Researcher: The target is the DNA packaging protein of the DLP12 prophage, from Gammaproteobacteria.

Target sequence: MCIRDRLTRAQADAQELKNARDSAEVVETAFCTFVLSRIAGEIASILDGLPLSVQRRFPELENRHVDFLKRDIIKAMNKAAALDERVPGLLSEYIEQSG

Starting binder: MSEIEEIIEELKKALKAAKKMKKIAEYLMEKQDPESSFYIELAEFKADVDSLIEDLEDLIKKLEQ

Predicted starting complex, target first:
């Protein structure tokens, strides 16, 4: 086996490792965005009844604190869902570039 | 445990979950090209989560007074 054959094989092995890492990062990204969506839903579930109870018990507390909280969680949930919807497109782009 | 203490504990659970979302978003951003549209979307999500954290902390603080 000549030196050039060993270099060619080493280059192929390096490319295979890079491709495997890139695939794992796409899968990890999909998992993480799914987890973000689930956590946002958990927060929404926790807060679903709390703002009304707080308003009744503490009328001196401005309604804007409660309303901002509701708005913030809705925005986070919508953004997390939008991120999760991007994952199939990112995978498709990766496959086409690799092909 | 009083009703106010229960409300505070539930808000603290939401705060802990929001901080976890922030950490995950930061982790994903470290792996992305800063010029990509996905990085920008993650940064906007993180900014929304930062606002949520701030609002939760402010409300908890007021209830503990």
């Amino acid at each position: 086996m000549c030196i050039r054959d060993r270099l060619t094989r080493a280059q192929a092995d390096a490319q295979e490792l890079k491709n495997a890492r890139d695939s794992a990062e796409v899968v990890e990204t999909a998992f993480c965005t799914f987890v973000l969506s689930r956590i946002a839903g958990e927060i929404a579930s926790i807060l679903d009844g709390l703002p009304l109870s707080v308003q009744r018990r503490f009328p001196e507390l401005e309604n804007r604190h409660v309303d901002f909280l509701k708005r913030d969680i809705i925005k986070a949930m919508n953004k997390a869902a939008a991120l999760d919807e991007r994952v199939p497109g990112l995978l498709s782009e990766y496959i086409e570039q690799s092909g | 445990m009083s009703e106010i203490e229960e409300i505070i504990e539930e808000l603290k659970k939401a705060l802990k979950a929001a901080k976890k979302m922030k950490k995950i978003a930061e982790y994903l951003m470290e792996k992305q090209d800063p010029e990509s549209s996905f990085y920008i979307e993650l940064a906007e999500f993180k900014a929304d989560v930062d606002s949520l954290i701030e609002d939760l902390e402010d409300l908890i603080k007021k209830l503990e007074q």

Modeller: Every structure and binding outcome here is computed rather than measured.

Researcher: If isoleucine 4 to threonine were the binder's only change, would predicted binding stay the same?

Modeller: Yes, about the same. On the first helix, Thr4 keeps isoleucine's contact with target Phe58 and adds a hydrogen bond to Arg57, for no net gain. The starting binder remains the working design.

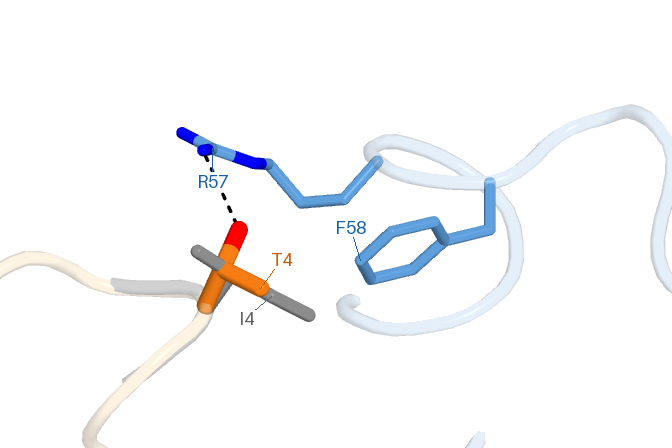
Isoleucine 4 to threonine, with the old side chain gray, the new one orange and target Arg57 and Phe58 blue. These views use one predicted model apiece and draw its polar contacts as dashes; only those that persist from model to model count as bonds in the text.

Researcher: Are lysine 20 to tyrosine, leucine 52 to histidine and aspartate 55 to isoleucine together neutral?

Modeller: No, they are predicted to be very detrimental, with no reliable bound structure. Lys20 lay against target Ile39; on the second helix, Leu52 met Asp72 and Ile73, and Asp55 sat near Asp72. No single substitution can be blamed.

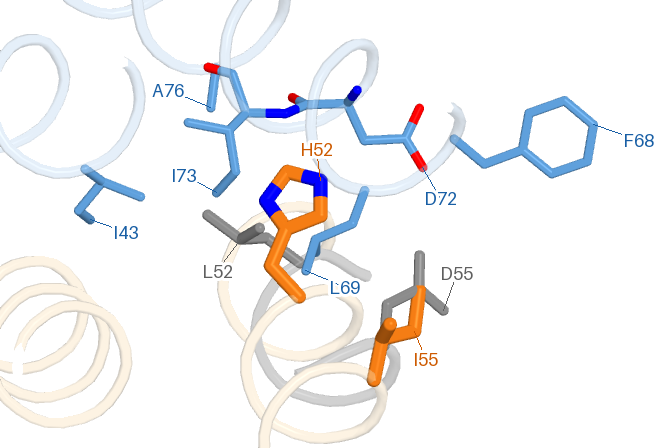
Leucine 52 to histidine and aspartate 55 to isoleucine, near target Leu69, Asp72 and Ile73.

Researcher: Does glutamate 3 to lysine loosen the hold?

Modeller: Yes, the predicted hold weakens, and the binder's placement becomes uncertain. Glu3 formed a salt bridge with target Arg57, so reversing its charge probably turns attraction into repulsion.

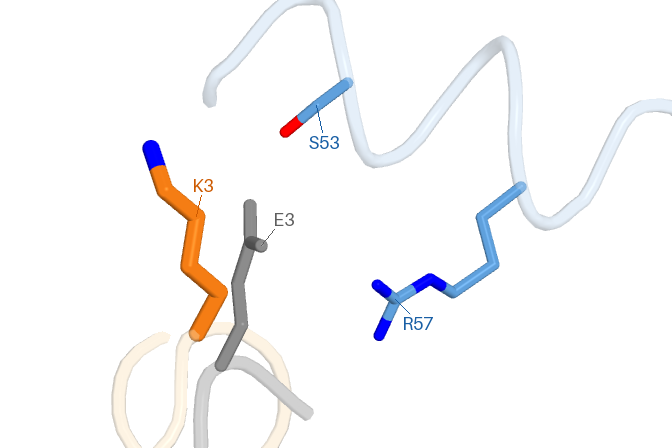
Glutamate 3 to lysine, near target Ser53 and Arg57.

Researcher: Good or bad for binding: leucine 63 to valine?

Modeller: Good, by prediction, and it enters the working design. Both side chains touch target Phe58 from the end of the second helix. Elsewhere, binder Lys31 and Asp48 gain salt bridges to target Glu28 and Lys75, so the smaller residue may let the binder settle differently.

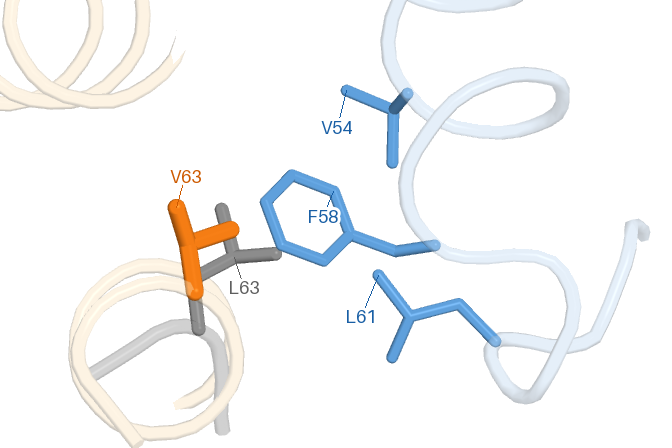
Leucine 63 to valine, near target Val54, Phe58 and Leu61.

Researcher: How would the binder fare with leucine 52 to phenylalanine?

Modeller: Likely on par, so leucine stays. The ring keeps target Ile43 and trades Asp72 for Leu47 and Leu69. These are suitably hydrophobic partners, but contacts lost elsewhere may offset them.

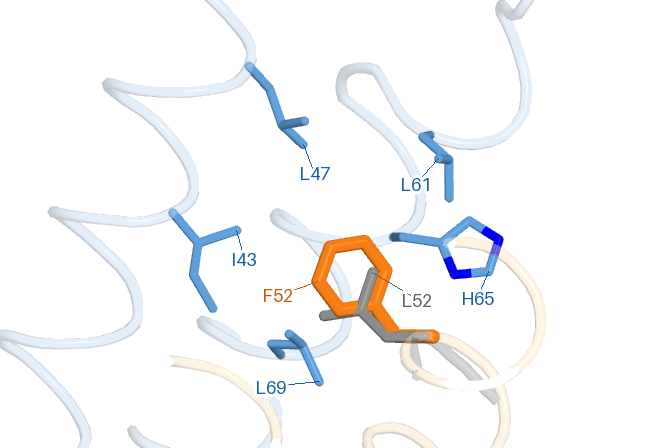
Leucine 52 to phenylalanine near target Ile43, Leu47 and Leu69, with the old binder laid onto the new pose.

Researcher: Is the effect of glutamate 10 to tyrosine positive, negative or null?

Modeller: Strongly negative in the prediction, which finds no convincing placement. Glu10, on the first helix, only grazed target Ile46, so lost contacts explain little. A rigid ring may fit poorly here.

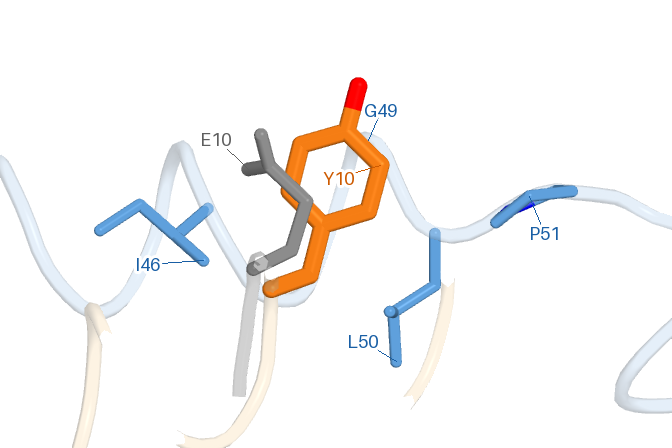
Glutamate 10 to tyrosine, near target Ile46, Leu50 and Pro51.

Researcher: With only isoleucine 7 to aspartate, would binding stay the same?

Modeller: Yes, it is predicted to be similar, and we keep isoleucine. Ile7 rested on target Val54, whereas Asp7 touches Leu50 and hydrogen-bonds to... 

Researcher: Before that, is isoleucine 24 to valine neutral?

Modeller: No, it is predicted to be detrimental, and the binding arrangement is uncertain. Ile24, on the first helix, covered target Cys32 and Leu36. Valine is one carbon shorter and may leave that hydrophobic patch underfilled.

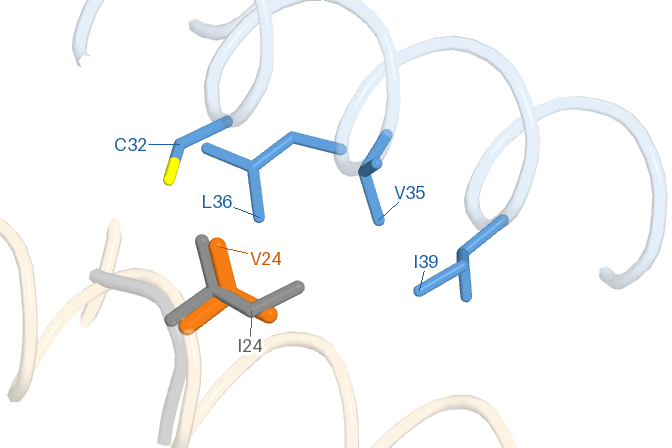
Isoleucine 24 to valine, near target Cys32, Val35, Leu36 and Ile39.

Researcher: Returning to isoleucine 7 to aspartate, why is the modelled hold unaffected?

Modeller: Asp7 hydrogen-bonds to target Ser53, and binder Glu3 gains a salt bridge to Arg56. These polar contacts may compensate for the lost packing against Val54.

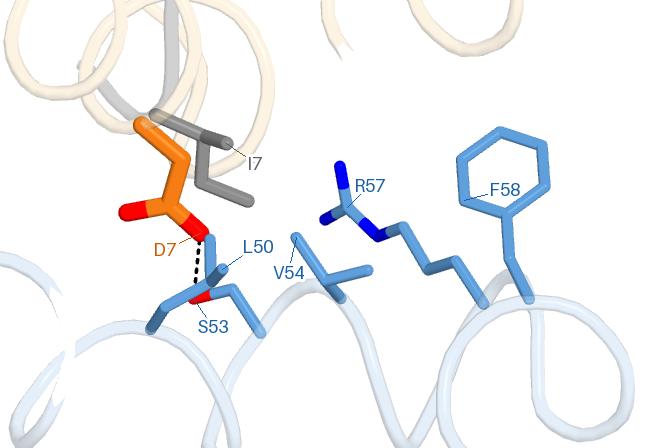
Isoleucine 7 to aspartate, near target Leu50, Ser53 and Val54.

Researcher: Does glutamine 32 to histidine weaken the hold?

Modeller: No, the predicted hold becomes firmer, and the working design takes it. In the loop between the helices, Gln32 only brushed target Thr29. His32 hydrogen-bonds to it, plausibly anchoring the loop.

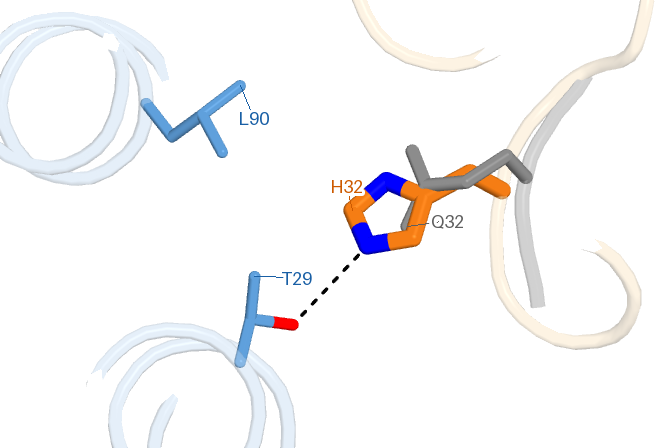
Glutamine 32 to histidine, near target Thr29 and Leu90.

Researcher: Good or bad: glutamate 41 to methionine?

Modeller: Neither, by prediction, so it is set aside. Glu41, on the second helix, formed a salt bridge with target Arg86. Methionine lies against Ala82, Leu83 and Arg86, apparently an even exchange of charge pairing for packing.

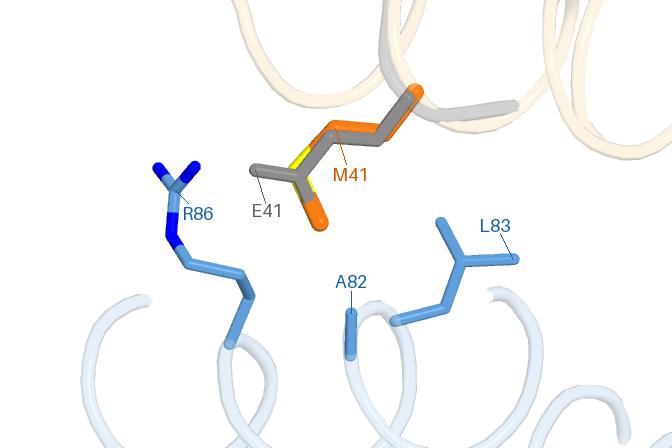
Glutamate 41 to methionine, near target Ala82, Leu83 and Arg86.

Researcher: How would a design fare combining isoleucine 4 to threonine, glutamate 10 to lysine and glutamate 41 to methionine?

Modeller: Likely better, and all three carry forward. Thr4 retains target Phe58, Met41 again trades the salt bridge for packing, and flexible Lys10 reaches Leu50 as well as Ile46. Thr4 and Met41 were each neutral earlier, but Lys10 never appears alone, so the credit belongs to the combination.

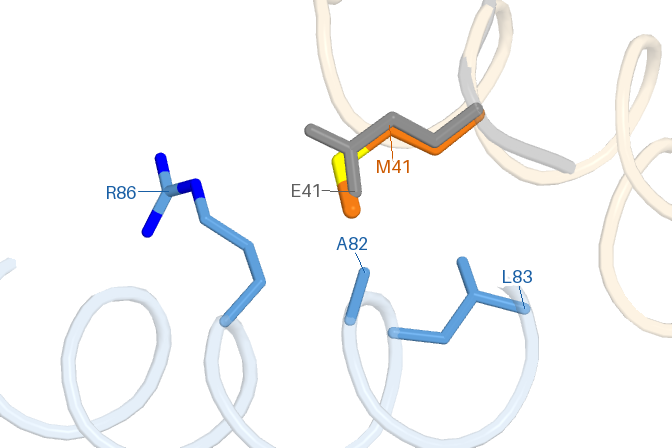
Glutamate 41 to methionine in the combined design, near target Ala82, Leu83 and Arg86.

Researcher: What is the effect of alanine 17 to proline, phenylalanine 45 to asparagine and leucine 56 to tryptophan: positive, negative or null?

Modeller: Strongly negative, as computed. Pro17 still touches target Ile43, though proline tends to disrupt helices. On the second helix, Asn45 barely reaches the patch Phe45 filled around target Leu36, Ala80 and Leu83, and Trp56 meets Leu47 instead of Leu69. Any of them could contribute.

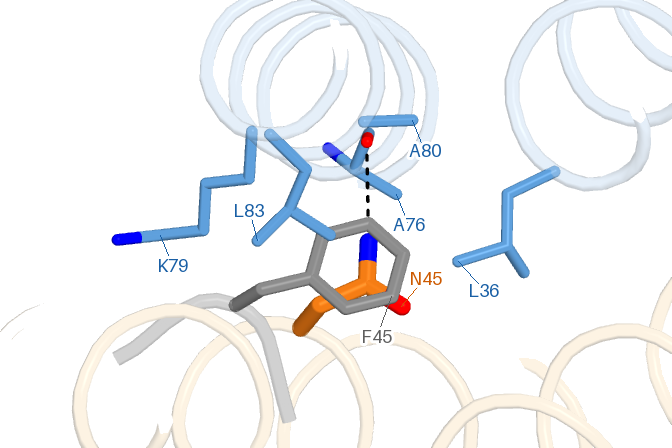
Phenylalanine 45 to asparagine, near target Leu36, Ala76, Lys79, Ala80 and Leu83.

Researcher: If aspartate 55 to serine were the only difference, would binding stay the same?

Modeller: No, predicted binding increases, and the working design adopts it. Asp55 faced the like charge of target Asp72. Serine keeps the Leu69 contact and hydrogen-bonds to Asp72, as binder Ser51 now does too. Relief of repulsion is the likely reason.

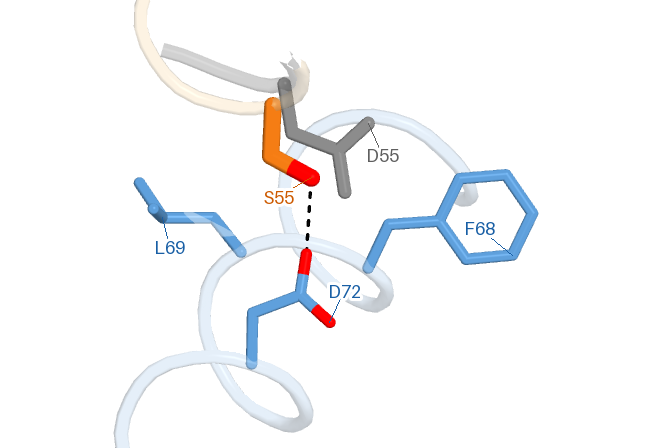
Aspartate 55 to serine, near target Phe68, Leu69 and Asp72.

Researcher: Is isoleucine 7 to leucine neutral?

Modeller: No, it is predicted to be very detrimental. Ile7 touched target Ser53, Val54 and Arg57; leucine shifts to Leu50, Val54 and Phe58. Those contacts don't explain the drop, especially as aspartate was tolerated in an earlier design.

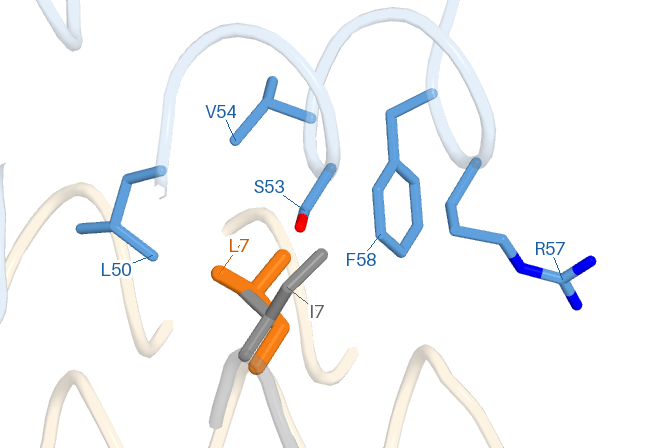
Isoleucine 7 to leucine, near target Leu50, Ser53, Val54, Arg57 and Phe58.

Researcher: Do histidine 32, serine 55 and lysine 62, all changed to glutamate, reduce the hold?

Modeller: Yes, the predicted hold is reduced. Glu32 loses the bond to target Thr29, Glu55 puts negative charge back beside Asp72, and Glu62 keeps Leu61 but loses His65. The first two undo earlier gains, though their shares can't be separated.

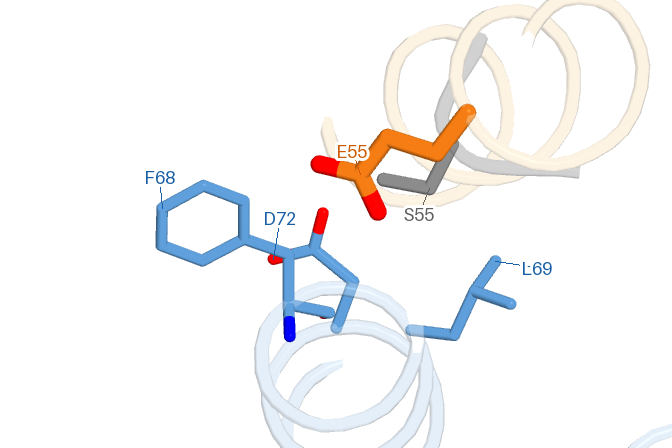
Serine 55 to glutamate, near target Phe68, Leu69 and Asp72.

Researcher: Good or bad: lysine 62 to isoleucine?

Modeller: Neither, by prediction, so lysine stays. Near the end of the second helix, both touch target Leu61 and His65, suggesting that the charge matters little.

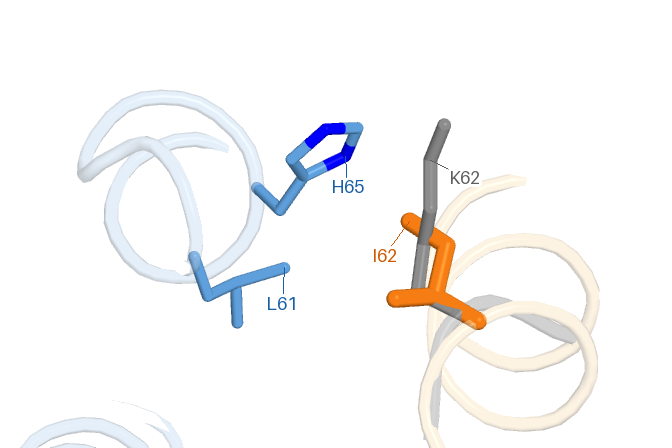
Lysine 62 to isoleucine, near target Leu61 and His65.

Researcher: How would the binder fare with phenylalanine 45 to glycine?

Modeller: Likely far worse. Phe45 lay against target Leu36, Lys79, Ala80 and Leu83, whereas glycine only skims Lys79. Removing the ring probably leaves a hydrophobic gap, as asparagine may have, and glycine can also destabilize the helix.

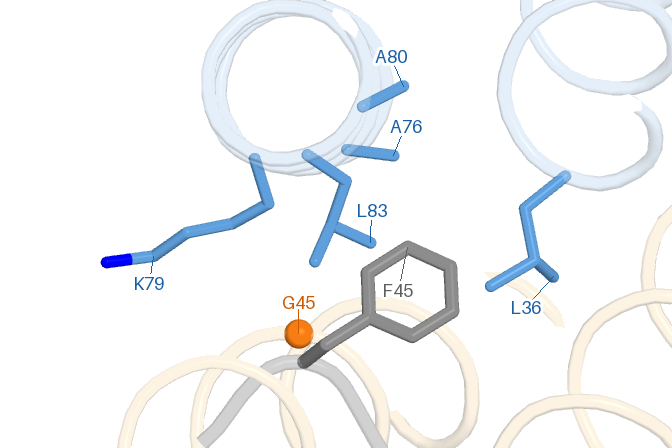
Phenylalanine 45 to glycine, near target Leu36, Lys79, Ala80 and Leu83.

Researcher: Which design is best overall?

Modeller: The one carrying Thr4, Lys10, His32, Met41, Ser55 and Val63. It is predicted to bind far better than the start, with a confidently modelled interface.

Final sequence: MSETEEIIEKLKKALKAAKKMKKIAEYLMEKHDPESSFYIMLAEFKADVDSLIESLEDLIKKVEQ

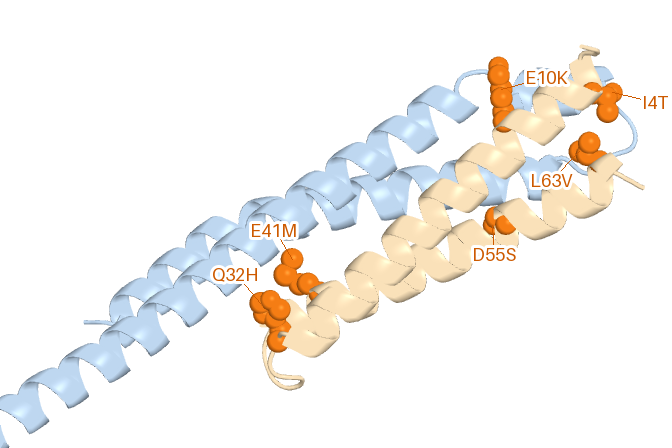
The final complex, with the target pale blue, the binder pale orange and side chains that differ from the start as orange spheres.

Researcher: What does this target want from a binder?

Modeller: The predictions favor two helices laying hydrophobic side chains along it. Binder Phe45 and Ile24 have the clearest support, covering the surface around target Leu36, with Met21 packing nearby. Around that core, they favor an acid at binder position 3 near target Arg56 and Arg57, histidine at 32 for target Thr29, a small uncharged hydrogen-bond donor at 55 for target Asp72, and valine at 63 against target Phe58. Binder positions 4, 41, 52 and 62 allow some variation.

They disfavor shrinking binder residues 24 or 45, positive charge at 3, negative charge at 55, tyrosine at 10 and leucine at 7. Even a conservative substitution can carry a large predicted cost.